# Designing a minibinder against a Tubby C-terminal-like domain

The binder covers a mixed surface of strands and loops on a Tubby C-terminal-like domain-containing protein from Asteraceae. Residues from near the target's N terminus border one side of the strands, and a tyrosine and proline patch and an acidic turn border the other.

Target sequence: MSSPYASSPCYSSDDDHSSKGTPDRVFKEPEYPVVIVDQKYCSNYPMELMFEKNGKVEDKFKISDEEGNVIFKASKKKSGKRIMVDETDAPVISFTTKHITMHRRRQAYKGDPHEHHRLFTVKKTRGFKSLRYDVFMTSNMTESTFNYRVYDNFKDGTSIIMAQDKSTILAKLHTEVTHKKEVKAEEKYSVSLSPNVDKAFVSALLIIREEVRKSRYKGYES

Starting binder, 66 residues: DPDEEFARRLSPEDARLVRKIEAGEDLTEAEAWKLYRVLFQWVLYPRRARRAFRLAARHFRRMARQ

The two are predicted to dock like this:
């Protein structure tokens, strides 16, 4: 029997003796804007986003603010590429998938045309009883270590996006676990966004994560 | 119970802030940041903490528009 509180991917350690009024680790938010796509997507205050996945044949994503205003939408084009647009339908990020040695790598490009300005690459990796999504900025030529990582906890549905320092949290994902069949998944979940975080970057990571999760249900390795 | 644990761990002042935002009352900027700092340290949000965070985020959005 596992409970949401029995394991936390962001802790990975067993030194939780501190007072029960606070977590064992002290986490922080970015002190300065984490500009990935554009500084205009960075706010100096915390935000909550609502991520909506339309599980029907359209494969559409919608990102809204805490008041329900749509911030981003993403859908697949006829070419099979996905594009995320802002509320005016202007391209913000486009996505591609490359196959490297039987494995898929997801790549994100600024705007359209997407191939001119690659922003980052995402690789899925496996941790002990968890999934991880390693993010490599384009300037990271060696990819010897990630720049950011998404820690995906299968048991409680909570995911955290952290910087390489393992202390700076960019976002926390809070999904509601349902017992519904996968094919009718009208999944909504909230995302707690730290101050100074580029919300277009986080939104893109959520979309990539959902694409990888979808491939897993079909039996494809991603 | 995660909601009970969250409530039990709050100081009286922090609990007051949580009740204040839940009641729809305005917070000062200092109160909103204090509440955010309390909520930020939770790795797994209980339902009540998540709701409080959403209300606080809405409050920050309103302040930023002014």

The binder's third helix runs from target Y45, P46 and P195 toward target F27 and K172. The loop that follows reaches target Y5, Y11 and H174, and the fourth helix extends to the target's acidic D65, E66 and E67. All structures and binding outcomes here are computed predictions, with nothing measured. Mutation positions always refer to the binder.

## 1. Positions 58, 61, 64 and 65

This variant changes R to K at positions 58, 61 and 65, and A to R at position 64. The original arginines meet the target's acidic turn, and A64 rests against target Y45.

These mutations yield a binder predicted to be about equivalent to the starting design, which stays in place. The pose shifts: K58 still touches target E66, K61 keeps a salt bridge to target D65, R64 stays against target Y45, and K65 disengages. The acidic turn apparently does not require every original salt bridge.

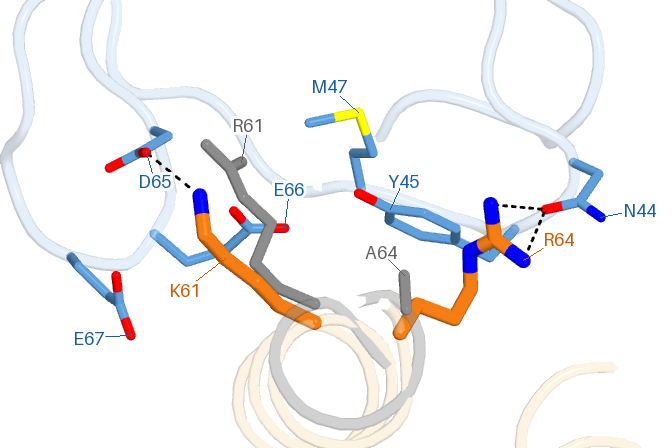
R to K at position 61 and A to R at position 64 near target Y45 and D65 to E67, with old side chains gray, new ones orange and target residues blue. In every panel, a dashed line is a polar contact in that particular model; a bond that most other predictions lack is treated as absent in the text.

## 2. Positions 9 and 41

The mutations are R to Y at position 9, which has no stable target contact, and Q to L at position 41, which hydrogen bonds to the backbone of target F27.

The binder ends up with far worse predicted binding and cannot be placed reliably. Leucine has no side-chain group for hydrogen bonding, which may contribute, although an effect from position 9 cannot be excluded.

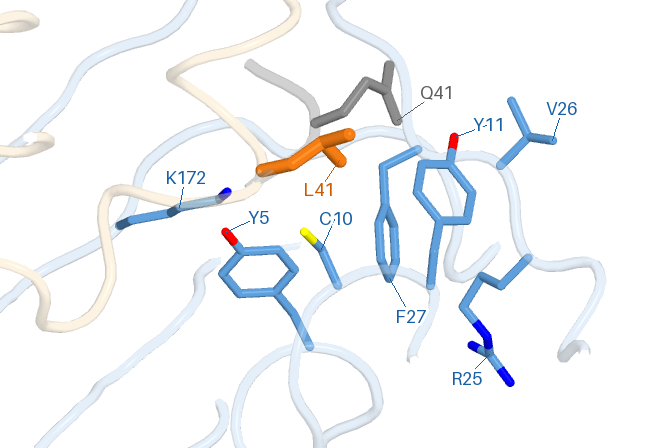
Q to L at position 41, with target V26, F27 and K172.

## 3. Positions 43 and 45

In the loop, V goes to S at position 43 and Y to D at position 45. The valine lies against target C10, Y11 and F27, and the tyrosine against target K172 and H174.

With this pair, predicted binding weakens sharply, and no dependable pose emerges. Small polar side chains probably cannot supply the packing surface that the loop loses.

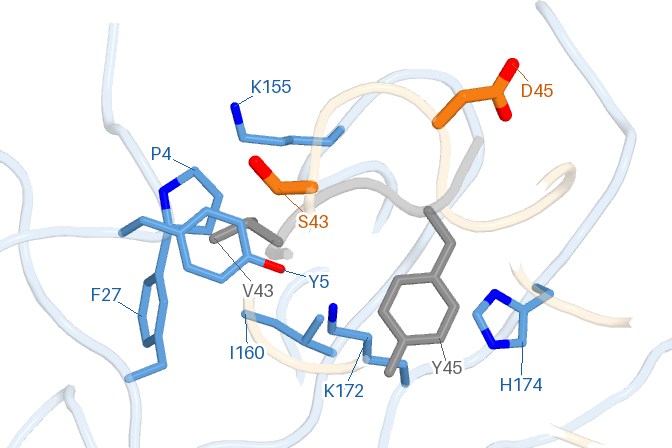
V to S at position 43 and Y to D at position 45, with target F27, K172 and H174.

## 4. Positions 40, 46, 50 and 61

This variant combines F to Y at position 40, P to A at position 46, R to W at position 50 and R to H at position 61. Binder F40 sits against target F27, K28, E29 and I169, R50 against target H174, and R61 against target D65 and E66. The proline has no lasting contact.

Relative to the best design so far, the set seems to disfavor modelled complex formation. In a shifted pose, Y40 hydrogen bonds to target K28, I169 and S194, and W50 stays on target H174. However, H61 makes no salt bridges, V43 leaves target Y11 and F27, and W42 loses its backbone bond to target K172. These losses may outweigh the new bonds.

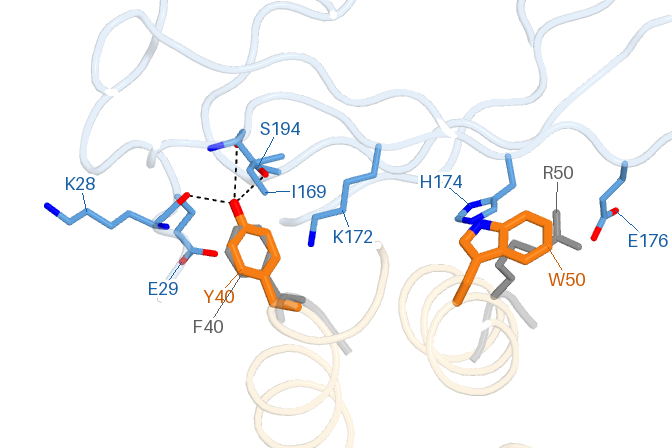
F to Y at position 40 and R to W at position 50, with target K28, I169, H174 and S194.

## 5. Positions 45 and 58

Here Y goes to N at position 45, which touches target K172 and H174, and R to H at position 58, which touches target E66.

The pair is predicted to be detrimental to binding. The binder moves, N45 retains only target H174, and H58 loses its contact. Removing the aromatic ring is a plausible cause, though the two mutations are not separated.

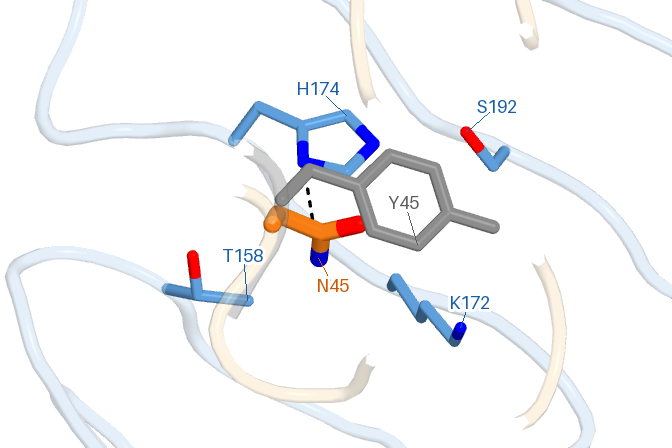
Y to N at position 45, with target T158, K172 and H174.

## 6. Positions 5, 43, 44 and 61

The mutations are E to Q at position 5, V to Q at position 43, L to F at position 44 and R to H at position 61. Binder E5 is off the interface, V43 meets target C10, Y11 and F27, L44 meets target Y5 and T158, and R61 pairs with target D65 and E66.

Together they yield a binder computed to be roughly equivalent to the best design so far, and none is kept. In the altered pose, Q43 makes a backbone hydrogen bond to target K172, and H61 only grazes the acidic turn. Binder F44 settles against target Y11, F27, I160, I169 and K172, so it may take over the valine's hydrophobic role.

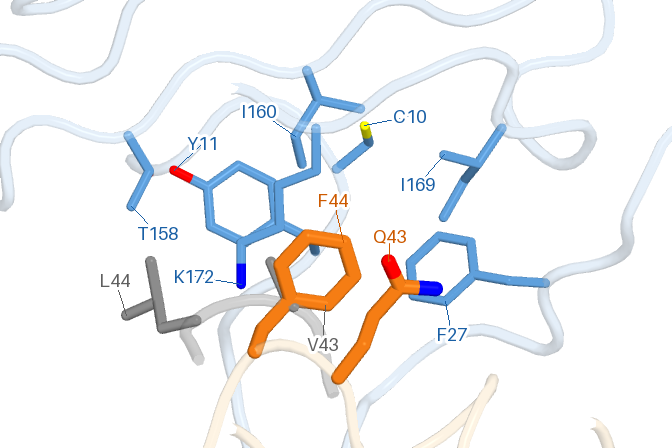
L to F at position 44 and V to Q at position 43, with target Y11, F27, I160 and K172.

## 7. Positions 2, 9, 40 and 41

Two mutations, P to D at position 2 and R to L at position 9, alter residues without stable target contacts. They accompany F to L at position 40 and Q to N at position 41, where both old residues engage target F27.

The binder is expected to end up binding worse. Both L40 and N41 retain their predecessors' partners, but the pose shifts, parting W33 from target Y45 and A57 from target M47. Leucine may fill the site less completely than an aromatic ring.

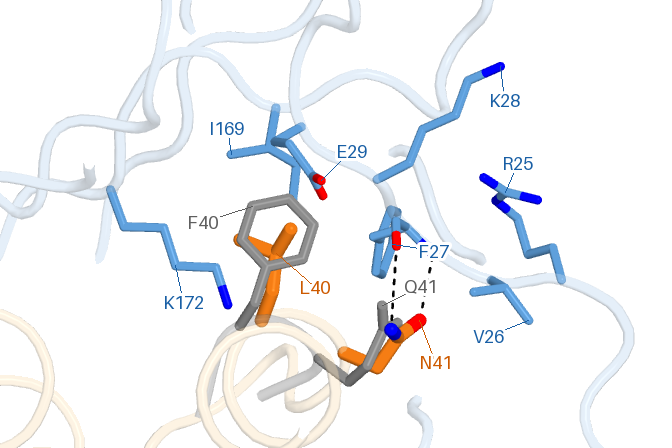
F to L at position 40 and Q to N at position 41, with target V26 to E29 and I169.

## 8. Positions 33, 41, 45 and 61

This variant changes W to Y at position 33, Q to I at position 41, Y to E at position 45 and R to K at position 61. The old residues contact, respectively, the target's tyrosine and proline patch, its F27 backbone, its K172 and H174, and its acidic turn.

With these mutations, modelled binding weakens greatly, leaving no trustworthy pose. Lysine at position 61 is tolerated in variant 1, so suspicion falls on the other mutations.

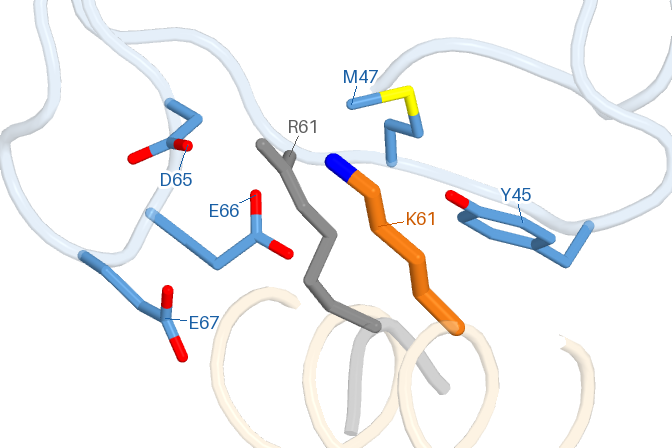
R to K at position 61, laid onto the earlier design's pose, with target D65, E66 and E67.

## 9. Positions 44 and 62

Here L goes to Q at position 44, which rests on target Y5 and T158, and R to S at position 62, which has no regular target partner.

In the prediction, the pair seems to disfavor complex formation. The binder shifts and Q44 merely brushes target D156 and T158, although R58 gains a salt bridge to target E66. Since phenylalanine is tolerated, position 44 probably prefers a hydrophobic side chain.

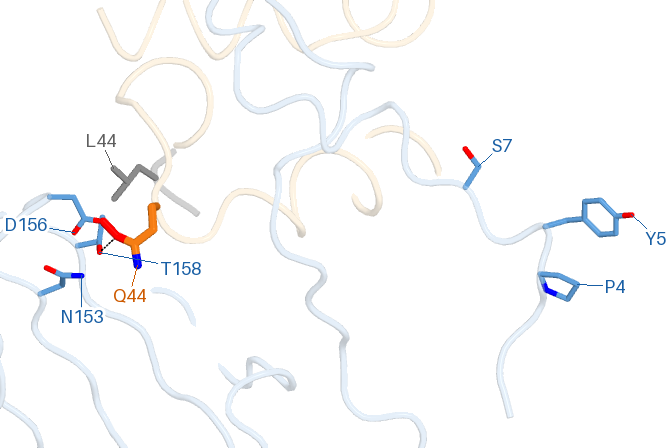
L to Q at position 44, with target Y5, D156 and T158.

## 10. Positions 40 and 42

The mutations are F to W at position 40 and W to M at position 42. Both old residues make backbone hydrogen bonds to target K172, and F40 also lies against target F27, K28, E29 and I169.

The pair is predicted to be beneficial for binding, and this becomes the best design so far. Both backbone bonds persist. Binder W40 now spans target I169 to K172 and S192 to S194, and hydrogen bonds to the backbone of target K28. Nearby, Y36 gains a hydrogen bond to target E29, and Q41 switches its bond from target F27 to S3. The larger indole ring plausibly covers the strands better, though methionine may also contribute.

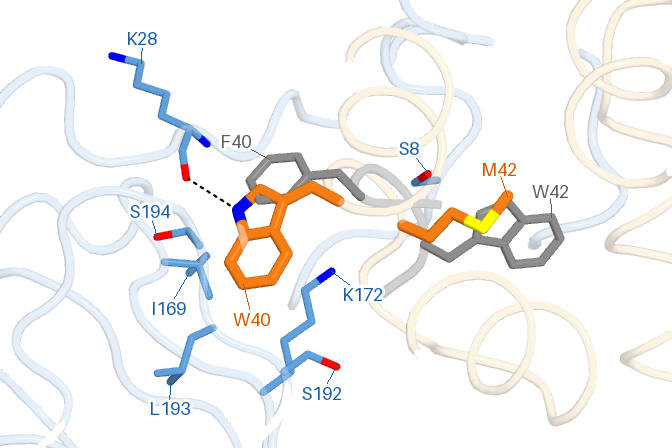
F to W at position 40 and W to M at position 42, with target K28, I169, K172 and S192 to S194.

## 11. Positions 11, 33, 38 and 45

On this new background, S goes to D at position 11, W to R at position 33, V to K at position 38 and Y to G at position 45. Only the aromatics contact the target steadily, the tryptophan at its tyrosine and proline patch and the tyrosine at its K172 and H174.

The mutations yield a far looser binder in the prediction, with no reliable placement. Losing both rings is a likely reason, and glycine may also make the loop too flexible.

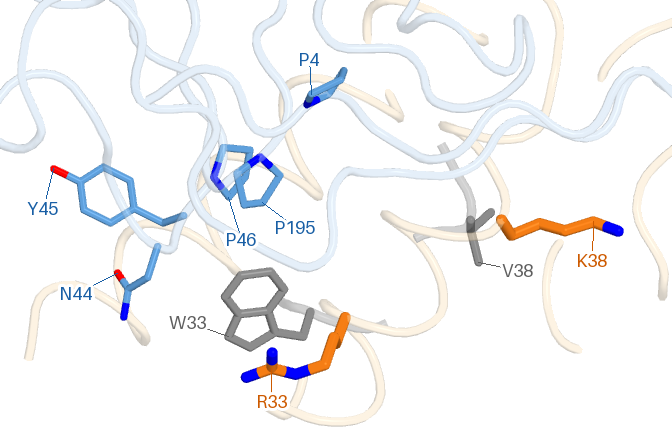
W to R at position 33 and V to K at position 38, with target P4, Y45, P46 and P195.

## 12. Positions 38, 41, 43 and 45

This variant combines V to A at position 38, Q to N at position 41, V to E at position 43 and Y to K at position 45. Binder V38 has no stable contact, Q41 meets target S3 and V26, V43 meets target P9 to Y11 and F27, and the tyrosine meets target K172 and H174.

The binder is computed to end up binding much worse. As the pose shifts, N41 bonds to the backbone of target F27, but E43 disengages and K45 only skims target D156 and G157. Charged side chains appear to be poor substitutes for the loop's packing residues.

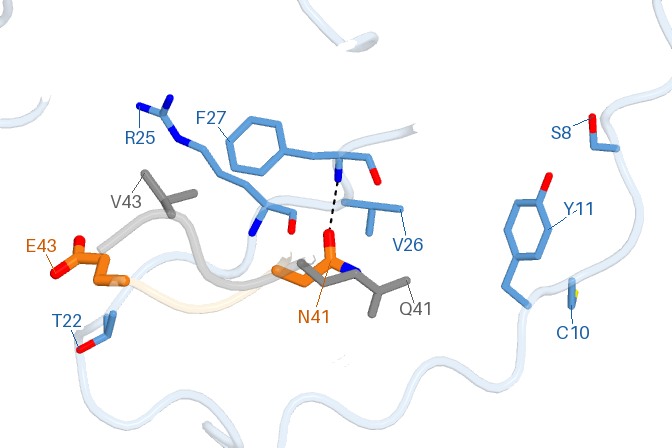
Q to N at position 41 and V to E at position 43, with target C10, Y11, V26 and F27.

## 13. Positions 43 and 57

Here V goes to A at position 43, which touches target P9 to Y11 and F27, and A to G at position 57, which touches target M47.

With both mutations, predicted binding weakens severely. Binder A43 hardly reaches target T158, and G57 makes only glancing contact with target E48 and E66. Lost hydrophobic bulk could explain this, as could glycine destabilizing the fourth helix.

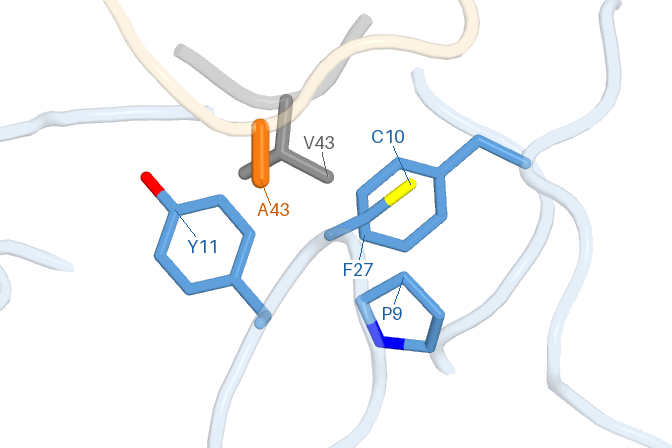
V to A at position 43, with target P9, C10, Y11 and F27.

## 14. Positions 23, 41, 42 and 45

The mutations are A to R at position 23, Q to E at position 41, M to W at position 42 and Y to F at position 45. Binder A23 is off the interface, Q41 hydrogen bonds to target S3, M42 makes a backbone bond to target K172, and the tyrosine rests on target K172 and H174.

Relative to the best design so far, the set seems to favor modelled complex formation, and all four are carried forward. In a shifted pose, F45 lies against target Y5, D156 and T158, W42 meets target S3, E41 makes only faint contact and R23 has no steady partner. Binder R61 adds a salt bridge to target E67, while W40 loses its bond to target K28. The ring at position 45 may matter more than its hydroxyl.

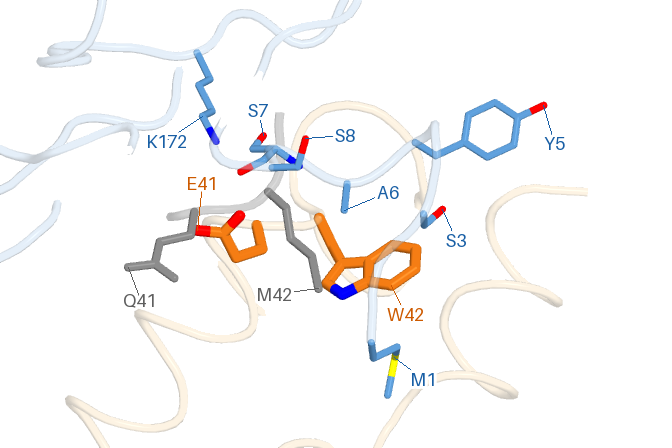
Q to E at position 41 and M to W at position 42, with target S3, Y5, A6 and K172.

## 15. Positions 7 and 46

This variant changes A to R at position 7, in the first helix, and P to S at position 46, in the loop. Neither old residue contacts the target consistently.

The pair is predicted to be beneficial for binding, and both are kept. Neither new residue has a steady partner, so direct contacts do not explain the gain. Elsewhere, W42 reaches target P4, R50 hydrogen bonds to target H174, and R54 makes a backbone bond to target E48. Replacing proline may let the loop settle differently.

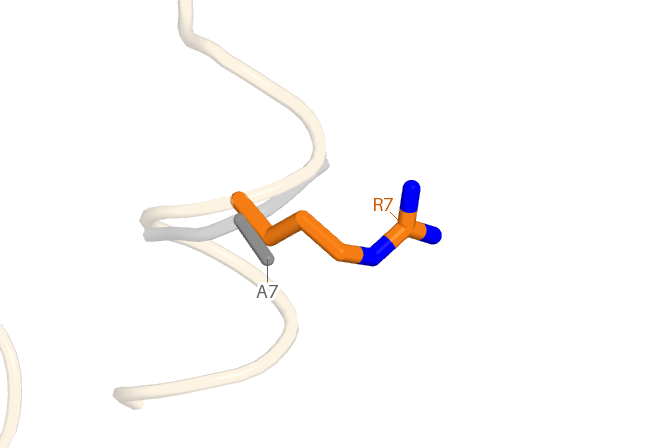
A to R at position 7, with no target residue close enough to draw.

## What this target wants from a binder

Variant 15 is the best design overall, predicted to bind far better than the start and with a confidently modelled interface. It differs by R7, R23, W40, E41, F45 and S46, with position 42 back at its original tryptophan.

Final sequence: DPDEEFRRRLSPEDARLVRKIERGEDLTEAEAWKLYRVLWEWVLFSRRARRAFRLAARHFRRMARQ

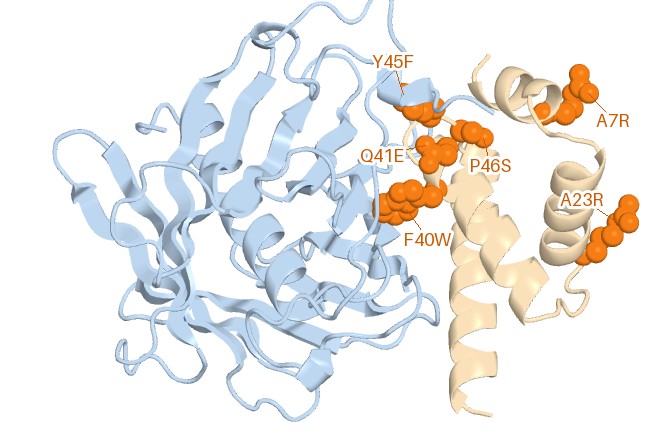
The whole final complex, with the target pale blue, the binder pale orange and side chains that differ from the start as orange spheres.

Every variant carries several mutations, so preferences at single positions remain inferences. In the third helix, the predictions favor tryptophan at position 40, lying across the strands with a backbone bond to target K172. Variants with tyrosine or leucine there fare worse. Binder W33, Y36 and F60 cover the target's tyrosine and proline patch, and R37 pairs with target E29. Position 41 appears to suit glutamine or glutamate, whereas leucine, isoleucine and asparagine occur only in poorer variants.

Opposite the acidic turn, the favored design keeps arginines at positions 58, 61 and 65, although lysines appear acceptable.

The loop looks less forgiving. The predictions favor hydrophobic bulk across positions 43 and 44, with glutamine at 43 tolerated alongside phenylalanine at 44, and an aromatic ring at binder position 45. They argue against stripping that bulk without compensation, and against replacing the ring with glycine, asparagine or a charged side chain.